# Fitting a nanobody to a bacterial monooxygenase

The surface this nanobody covers is a mostly helical patch on an antibiotic biosynthesis monooxygenase from Brevibacillus. Small and hydrophobic side chains run along its middle, with charged ones around the edges.

Target sequence: MLTVFIEYKVKEEQREAYLQEMSRIPQQVAERGGRGYRFYEGLDQPCLFVESFEVEDETVYQAIKAWRTGDRRFAPYLAGGLEKMHVWAFQPVALGRS

Starting nanobody, the binder: QVQLQESGGGLVQPGGSLRLSCAASGRYFSILAASWFRQAPGKEREFVATAIFTYNRTFYADSVQGRFTVSRDNAKNTVYLQMNSLKPEDTAVYYCAIFVRYRDGSLGYYWGQGTQVTVSS

In silico complex, binder last:
Amino acid sequence: MLTVFIEYKVKEEQREAYLQEMSRIPQQVAERGGRGYRFYEGLDQPCLFVESFEVEDETVYQAIKAWRTGDRRFAPYLAGGLEKMHVWAFQPVALGRS
Amino acid sequence: QVQLQESGGGLVQPGGSLRLSCAASGRYFSILAASWFRQAPGKEREFVATAIFTYNRTFYADSVQGRFTVSRDNAKNTVYLQMNSLKPEDTAVYYCAIFVRYRDGSLGYYWGQGTQVTVSS
Repeated sequence: MLTVFIEYKVKEEQREAYLQEMSRIPQQVAERGGRGYRFYEGLDQPCLFVESFEVEDETVYQAIKAWRTGDRRFAPYLAGGLEKMHVWAFQPVALGRS
Repeated sequence: QVQLQESGGGLVQPGGSLRLSCAASGRYFSILAASWFRQAPGKEREFVATAIFTYNRTFYADSVQGRFTVSRDNAKNTVYLQMNSLKPEDTAVYYCAIFVRYRDGSLGYYWGQGTQVTVSS
């Protein structure tokens, strides 16, 4: 089980238009095997967004990453373009639990 | 290293069909997932399709749903995009991307060079 984070900044004047485009993303992530999707905005950095969700393995992670980074239709909304969309996967580290 | 070669593009009339191939060369790997993207002149590259072969699952952009199909032939290390009922709006350069696992367990992600599809109006 991996936890995926997707982080990017949206152009301020594009924020509301971007959120409309994002309305289908949680469902599309779920259909592709993402679970527990959450969408956050930076408390101290307006228009800095983070998406988080879990995936079963690295194959699902890479398929979602390819979709999100390869579909450039969102690029006009992002400050710095898709090059500034950061996608990471993390595996759990045990801290006294198995 | 994996080398990708797309082929099967060309000129076709509206309503016609094409099958694009994305052949991966190199030995001792398996294709775990593949995606197709396209870019029309003057437009941003857009998502077309993904297959996650380890899950036996496929996903398509709304604009191609029901007309396009992704598949693979493991023996040939080749991924296909079958495109039916083609429309002028499908005119674009089509790119494949594959996610592979090597025998030593390491992973690789590769893009092809693209193949032109032109649907005359």

Every structure and outcome here comes from a computational model, and none has been tested in the lab. Residues are numbered sequentially along each chain, without an antibody numbering scheme.

At the start, the binder's CDR2 and CDR3 loops meet the target's helix from Glu58 to Ala66, while its framework covers the target's Trp67 and Gly70 to Arg73. Each variant is built on the best design so far, the current lead, and compared with it.

## 1. What do F99R and Y109F do in CDR3?

Result: Predicted affinity falls sharply. In the starting design, binder Phe99 rests against the target's Glu58, Thr59 and Gln62, and binder Tyr109 against Ala66. The model cannot place the variant reliably, so there are no new contacts to interpret. Losing the ring at 99 is one possible cause.

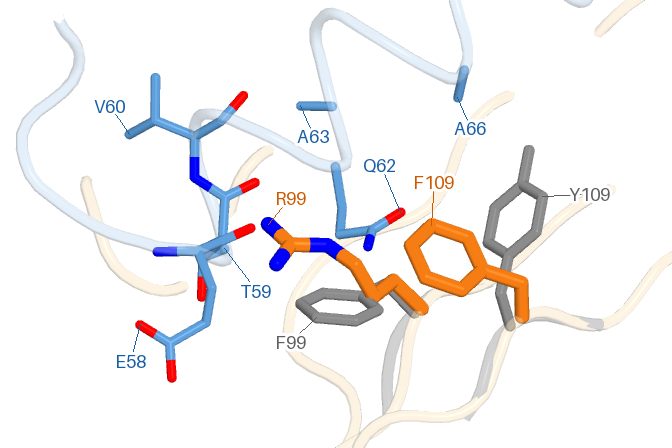
F99R and Y109F laid onto the earlier pose near target Glu58, Gln62 and Ala66, with old side chains gray, new ones orange and target residues blue. These views use one predicted model apiece and draw its polar contacts as dashes; the text counts only contacts that most of the models share.

## 2. How do L32W and A33S fare in CDR1?

Result: The variant is far less likely to bind, by the model. Binder Leu32 and Ala33 only graze the target's Thr59, and once again the variant has no dependable pose. Added bulk or added polarity could be responsible.

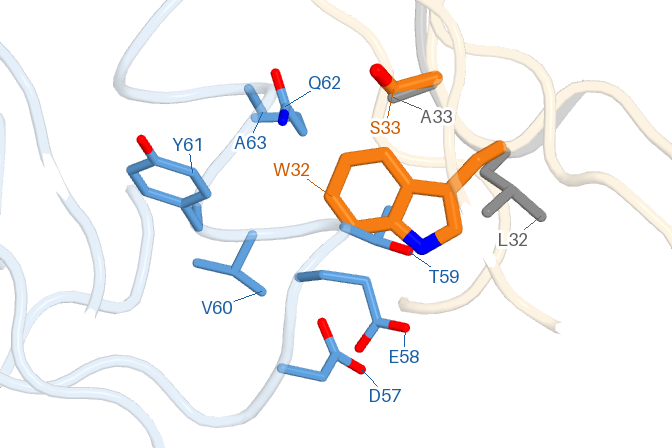
L32W and A33S laid onto the earlier pose, beside target Asp57 to Ala63.

## 3. What about A33V in CDR1 with F59W in CDR2?

Result: Computed binding goes up greatly. Binder Val33 now sits firmly against the target's Thr59. Where binder Phe59 touched the target's Glu31 and Arg32, tryptophan reaches Arg32, Ala63 and Ile64. Both larger side chains plausibly fill spare room, though their shares cannot be separated. This variant becomes the current lead.

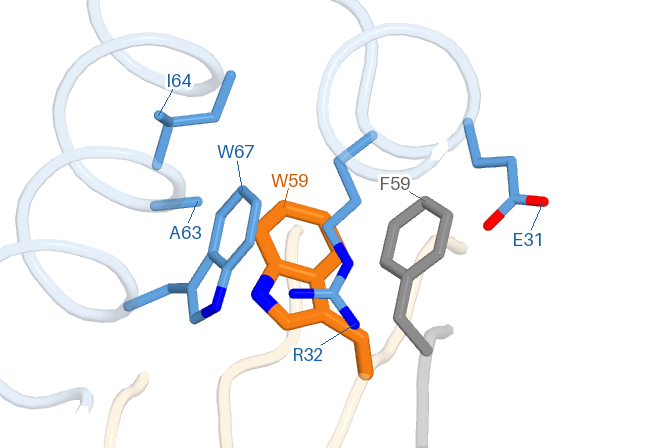
F59W among target Glu31, Arg32, Ala63, Ile64 and Trp67.

## 4. What happens with Y55K in CDR2?

Result: Predicted affinity rises. Binder Tyr55 hydrogen bonds to the target's Asp57 and leans on Val60. Lysine keeps the Val60 contact and forms salt bridges with Glu56 and Asp57. It seems well suited here, with a carbon stem for the valine and a positive tip for the acids. The edit is carried forward.

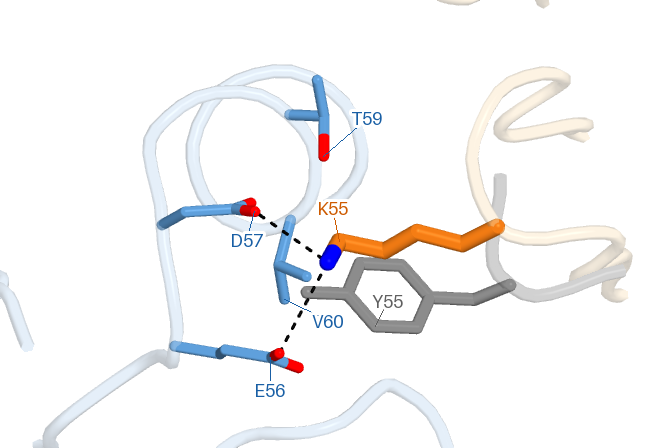
Y55K beside target Glu56, Asp57 and Val60.

## 5. What comes of R57F in CDR2 and L107R in CDR3?

Result: The pair is predicted to be helpful. Binder position 57 gives up a salt bridge with the target's Glu56 and lays its new ring against Arg32, whose flat, charged group suits aromatic partners. Binder Leu107 only brushed the target's Glu58, but arginine forms a salt bridge with it. Either edit could supply the gain, and both join the current lead.

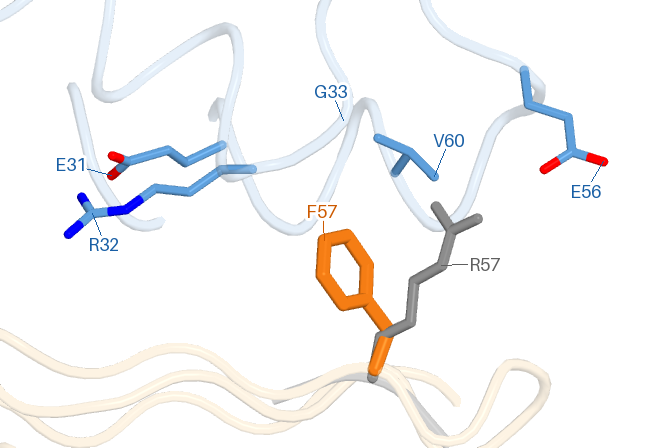
R57F near target Arg32, Glu56 and Val60.

## 6. What do F57I and F99L do together?

Result: Computed binding goes down. Binder Ile57 makes no lasting contact where phenylalanine met the target's Arg32. Binder Leu99 keeps the target's Gln62 but loses Glu58. Both replacements are hydrophobic, which suggests that ring shape or reach matters at one or both sites. Neither is kept.

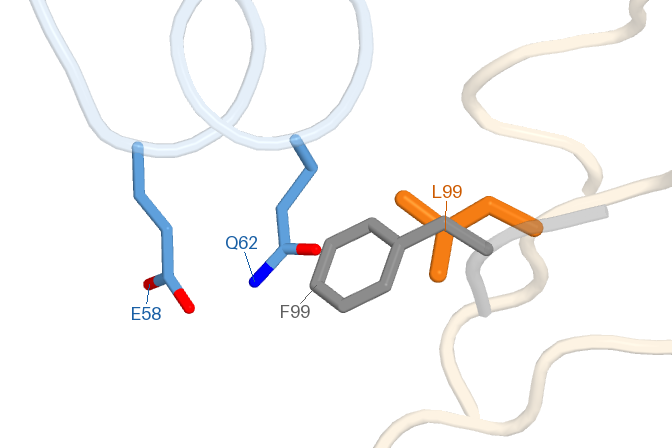
F99L beside target Glu58 and Gln62.

## 7. How does the design respond to W59F and F99H?

Result: The variant is less likely to bind, by the model, and is set aside. Binder Phe59 touches the same target residues as tryptophan: Arg32, Ala63 and Trp67. Binder His99 keeps Glu58 and Gln62 and adds a hydrogen bond to Glu58. These local contacts do not explain the drop, though elsewhere binder Val33 loses the target's Ala63.

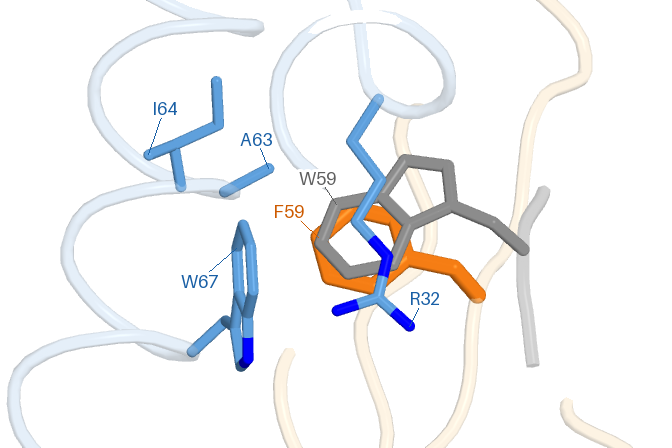
W59F among target Arg32, Ala63, Ile64 and Trp67.

## 8. What about T54L in CDR2 alongside F99L?

Result: Predicted affinity falls. Binder Thr54 only skims the target's Thr59, and leucine finds no stable partner. Binder Leu99 this time touches the target's Glu58 and Thr59 but loses Gln62. Both variants with Leu99 do worse, hinting at a preference for a ring, but each has a second edit. The current lead stands.

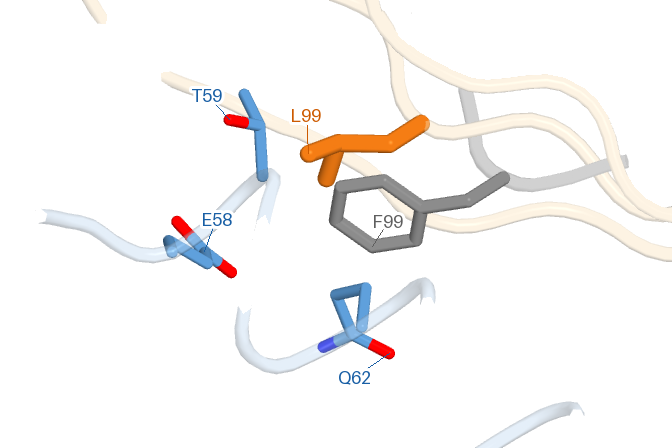
F99L near target Glu58, Thr59 and Gln62.

## 9. What follows from K55N and W59M in CDR2?

Result: The combination is predicted to be harmful and is dropped. Binder Asn55, shorter and uncharged, loses the salt bridges to the target's Glu56 and Asp57 along with the Val60 contact. Binder Met59 still meets Arg32, Ala63 and Trp67. The lost charge is a likely contributor, although the pose also shifts.

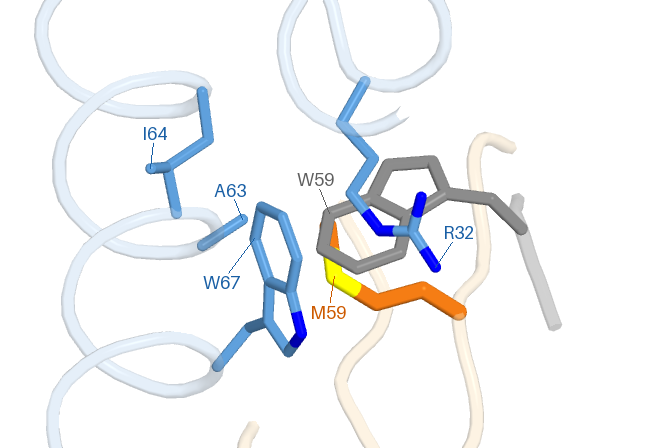
W59M among target Arg32, Ala63, Ile64 and Trp67.

## 10. How do I52A and F57P affect the design?

Result: Computed binding drops steeply. Binder Ile52 nestles among the target's Thr59, Val60 and Ala63, whereas alanine hardly reaches the helix. Binder Pro57 loses the target's Arg32 and may also constrain the loop. Packing is stripped from two sites at once, so neither edit can take sole blame, and both are discarded.

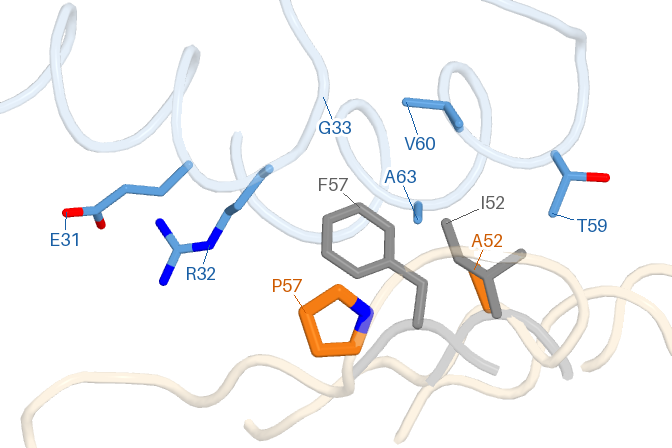
I52A and F57P near target Arg32, Thr59, Val60 and Ala63.

## 11. What does T54W do on its own?

Result: Predicted affinity falls. Binder Trp54 turns a glancing contact with the target's Thr59 into a hydrogen bond. Farther away, binder Phe37 and Arg45 lose their contacts with the target's Gly70. The large ring may nudge the whole binder, costing more than the new bond repays. Threonine stays.

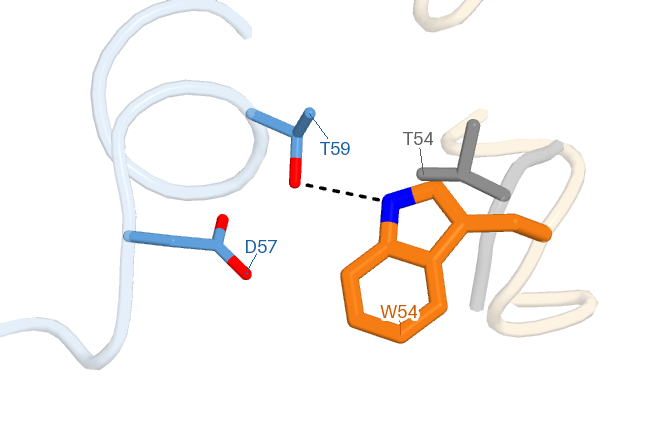
T54W beside target Asp57 and Thr59.

## 12. And V33T in CDR1?

Result: This edit is predicted to be very harmful. Binder Val33 by now touches both Thr59 and Ala63 on the target, and threonine keeps only Thr59. The two side chains have nearly the same shape, so the likely problem is a hydroxyl in a spot that favors a methyl group. Valine is retained.

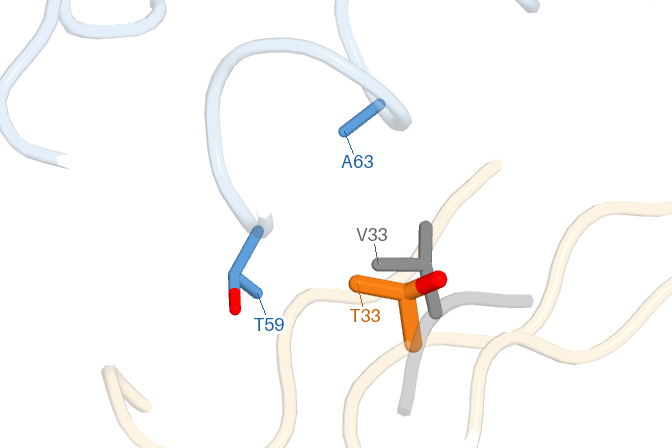
V33T against target Thr59 and Ala63.

## 13. What is the effect of K55F?

Result: The variant is much less likely to bind, by the model. Binder Phe55 still touches the target's Glu56, Asp57 and Val60, but the salt bridges are gone. Lysine offers these acids a charge, and the original tyrosine at least offered a hydrogen bond. A plain ring probably covers them without compensation, so lysine remains.

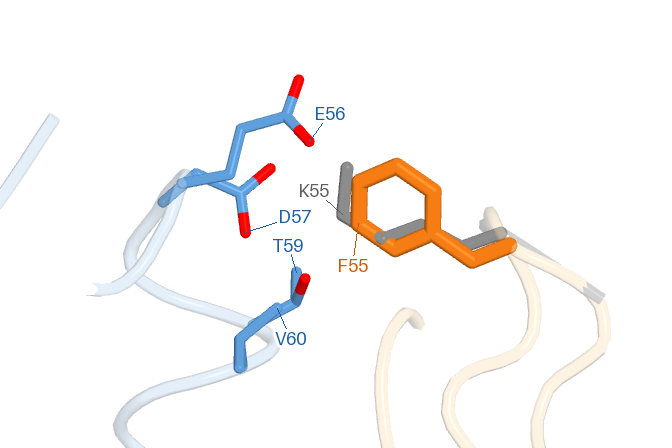
K55F beside target Glu56, Asp57 and Val60.

## 14. Where does W59Q take the design?

Result: Computed binding goes down. Binder Gln59 gains a hydrogen bond to the target's Arg32 but loses tryptophan's contacts with Ala63 and Trp67. This single edit suggests that broad hydrophobic coverage is worth more here than a polar link. The current lead keeps its tryptophan.

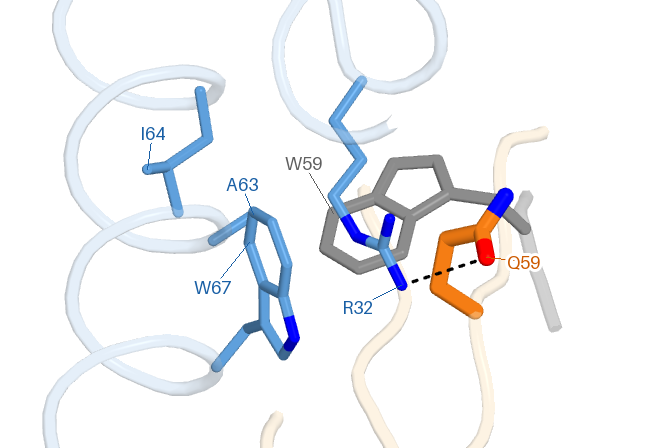
W59Q near target Arg32, Ala63 and Trp67.

## 15. What does V33I change?

Result: The edit is predicted to be harmless, with no clear gain. Binder Ile33 keeps the target's Thr59 and Ala63 and also reaches Gln62. Meanwhile, binder Leu32 loses Thr59 and binder Thr50 loses Ala63, which may cancel any benefit. The site appears to accept either branched hydrophobic residue, and valine stays.

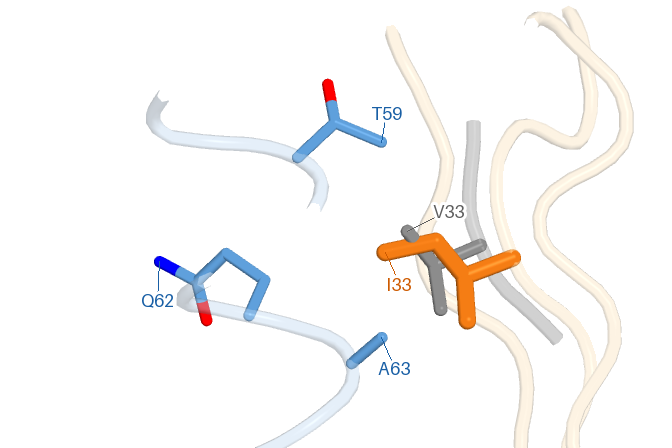
V33I against target Thr59, Gln62 and Ala63.

## 16. How do F99W and R107G fare in CDR3?

Result: Predicted affinity holds about level. Binder Trp99 meets the target's Glu58 and Gln62, as phenylalanine does. Binder Gly107 loses the salt bridge to Glu58, but binder Arg101 forms one in its place. That acid may simply need a positive partner nearby, although tryptophan could be masking a loss. The current lead is unchanged.

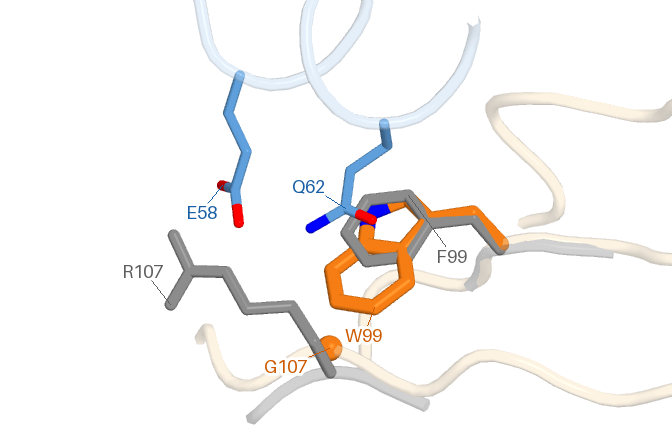
F99W and R107G near target Glu58 and Gln62.

## What the predictions favor

The best design overall is variant 5, which carries A33V, Y55K, R57F, F59W and L107R. Its predicted binding is far better than that of the starting nanobody, and the model is confident in its interface.

Final sequence: QVQLQESGGGLVQPGGSLRLSCAASGRYFSILVASWFRQAPGKEREFVATAIFTKNFTWYADSVQGRFTVSRDNAKNTVYLQMNSLKPEDTAVYYCAIFVRYRDGSRGYYWGQGTQVTVSS

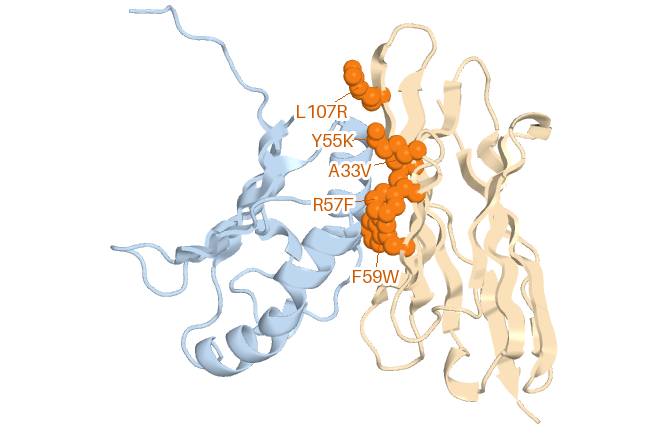
The final complex, with the target pale blue, the binder pale orange and side chains that differ from the start as orange spheres.

At the center, the predictions favor hydrophobic side chains against the target's Thr59, Val60 and Ala63: valine or isoleucine at binder position 33 and, on evidence from a paired edit, isoleucine at 52. They prefer tryptophan at binder 59, spanning the target's Arg32, Ala63 and Trp67. Phenylalanine at binder 57 and phenylalanine or tryptophan at 99 also look suitable, though neither position is tested alone.

At the acidic edge, they favor positive charge: lysine at binder 55 for the target's Glu56 and Asp57 and, less certainly, an arginine within reach of Glu58. The framework supplies the rest, with binder Phe37 and Phe47 covering the target's Ala66, Trp67, Gly70 and Asp71, and binder Glu44, Glu46 and Asp62 pairing with Arg72, Arg73 and Arg24. No variant edits these framework residues, so their importance is inferred from contacts.

The predictions argue against polar side chains at binder 33 or 59, a nonpolar ring at 55 and extra bulk at 54. On this surface, they do not reward a new hydrogen bond that comes at the expense of existing packing.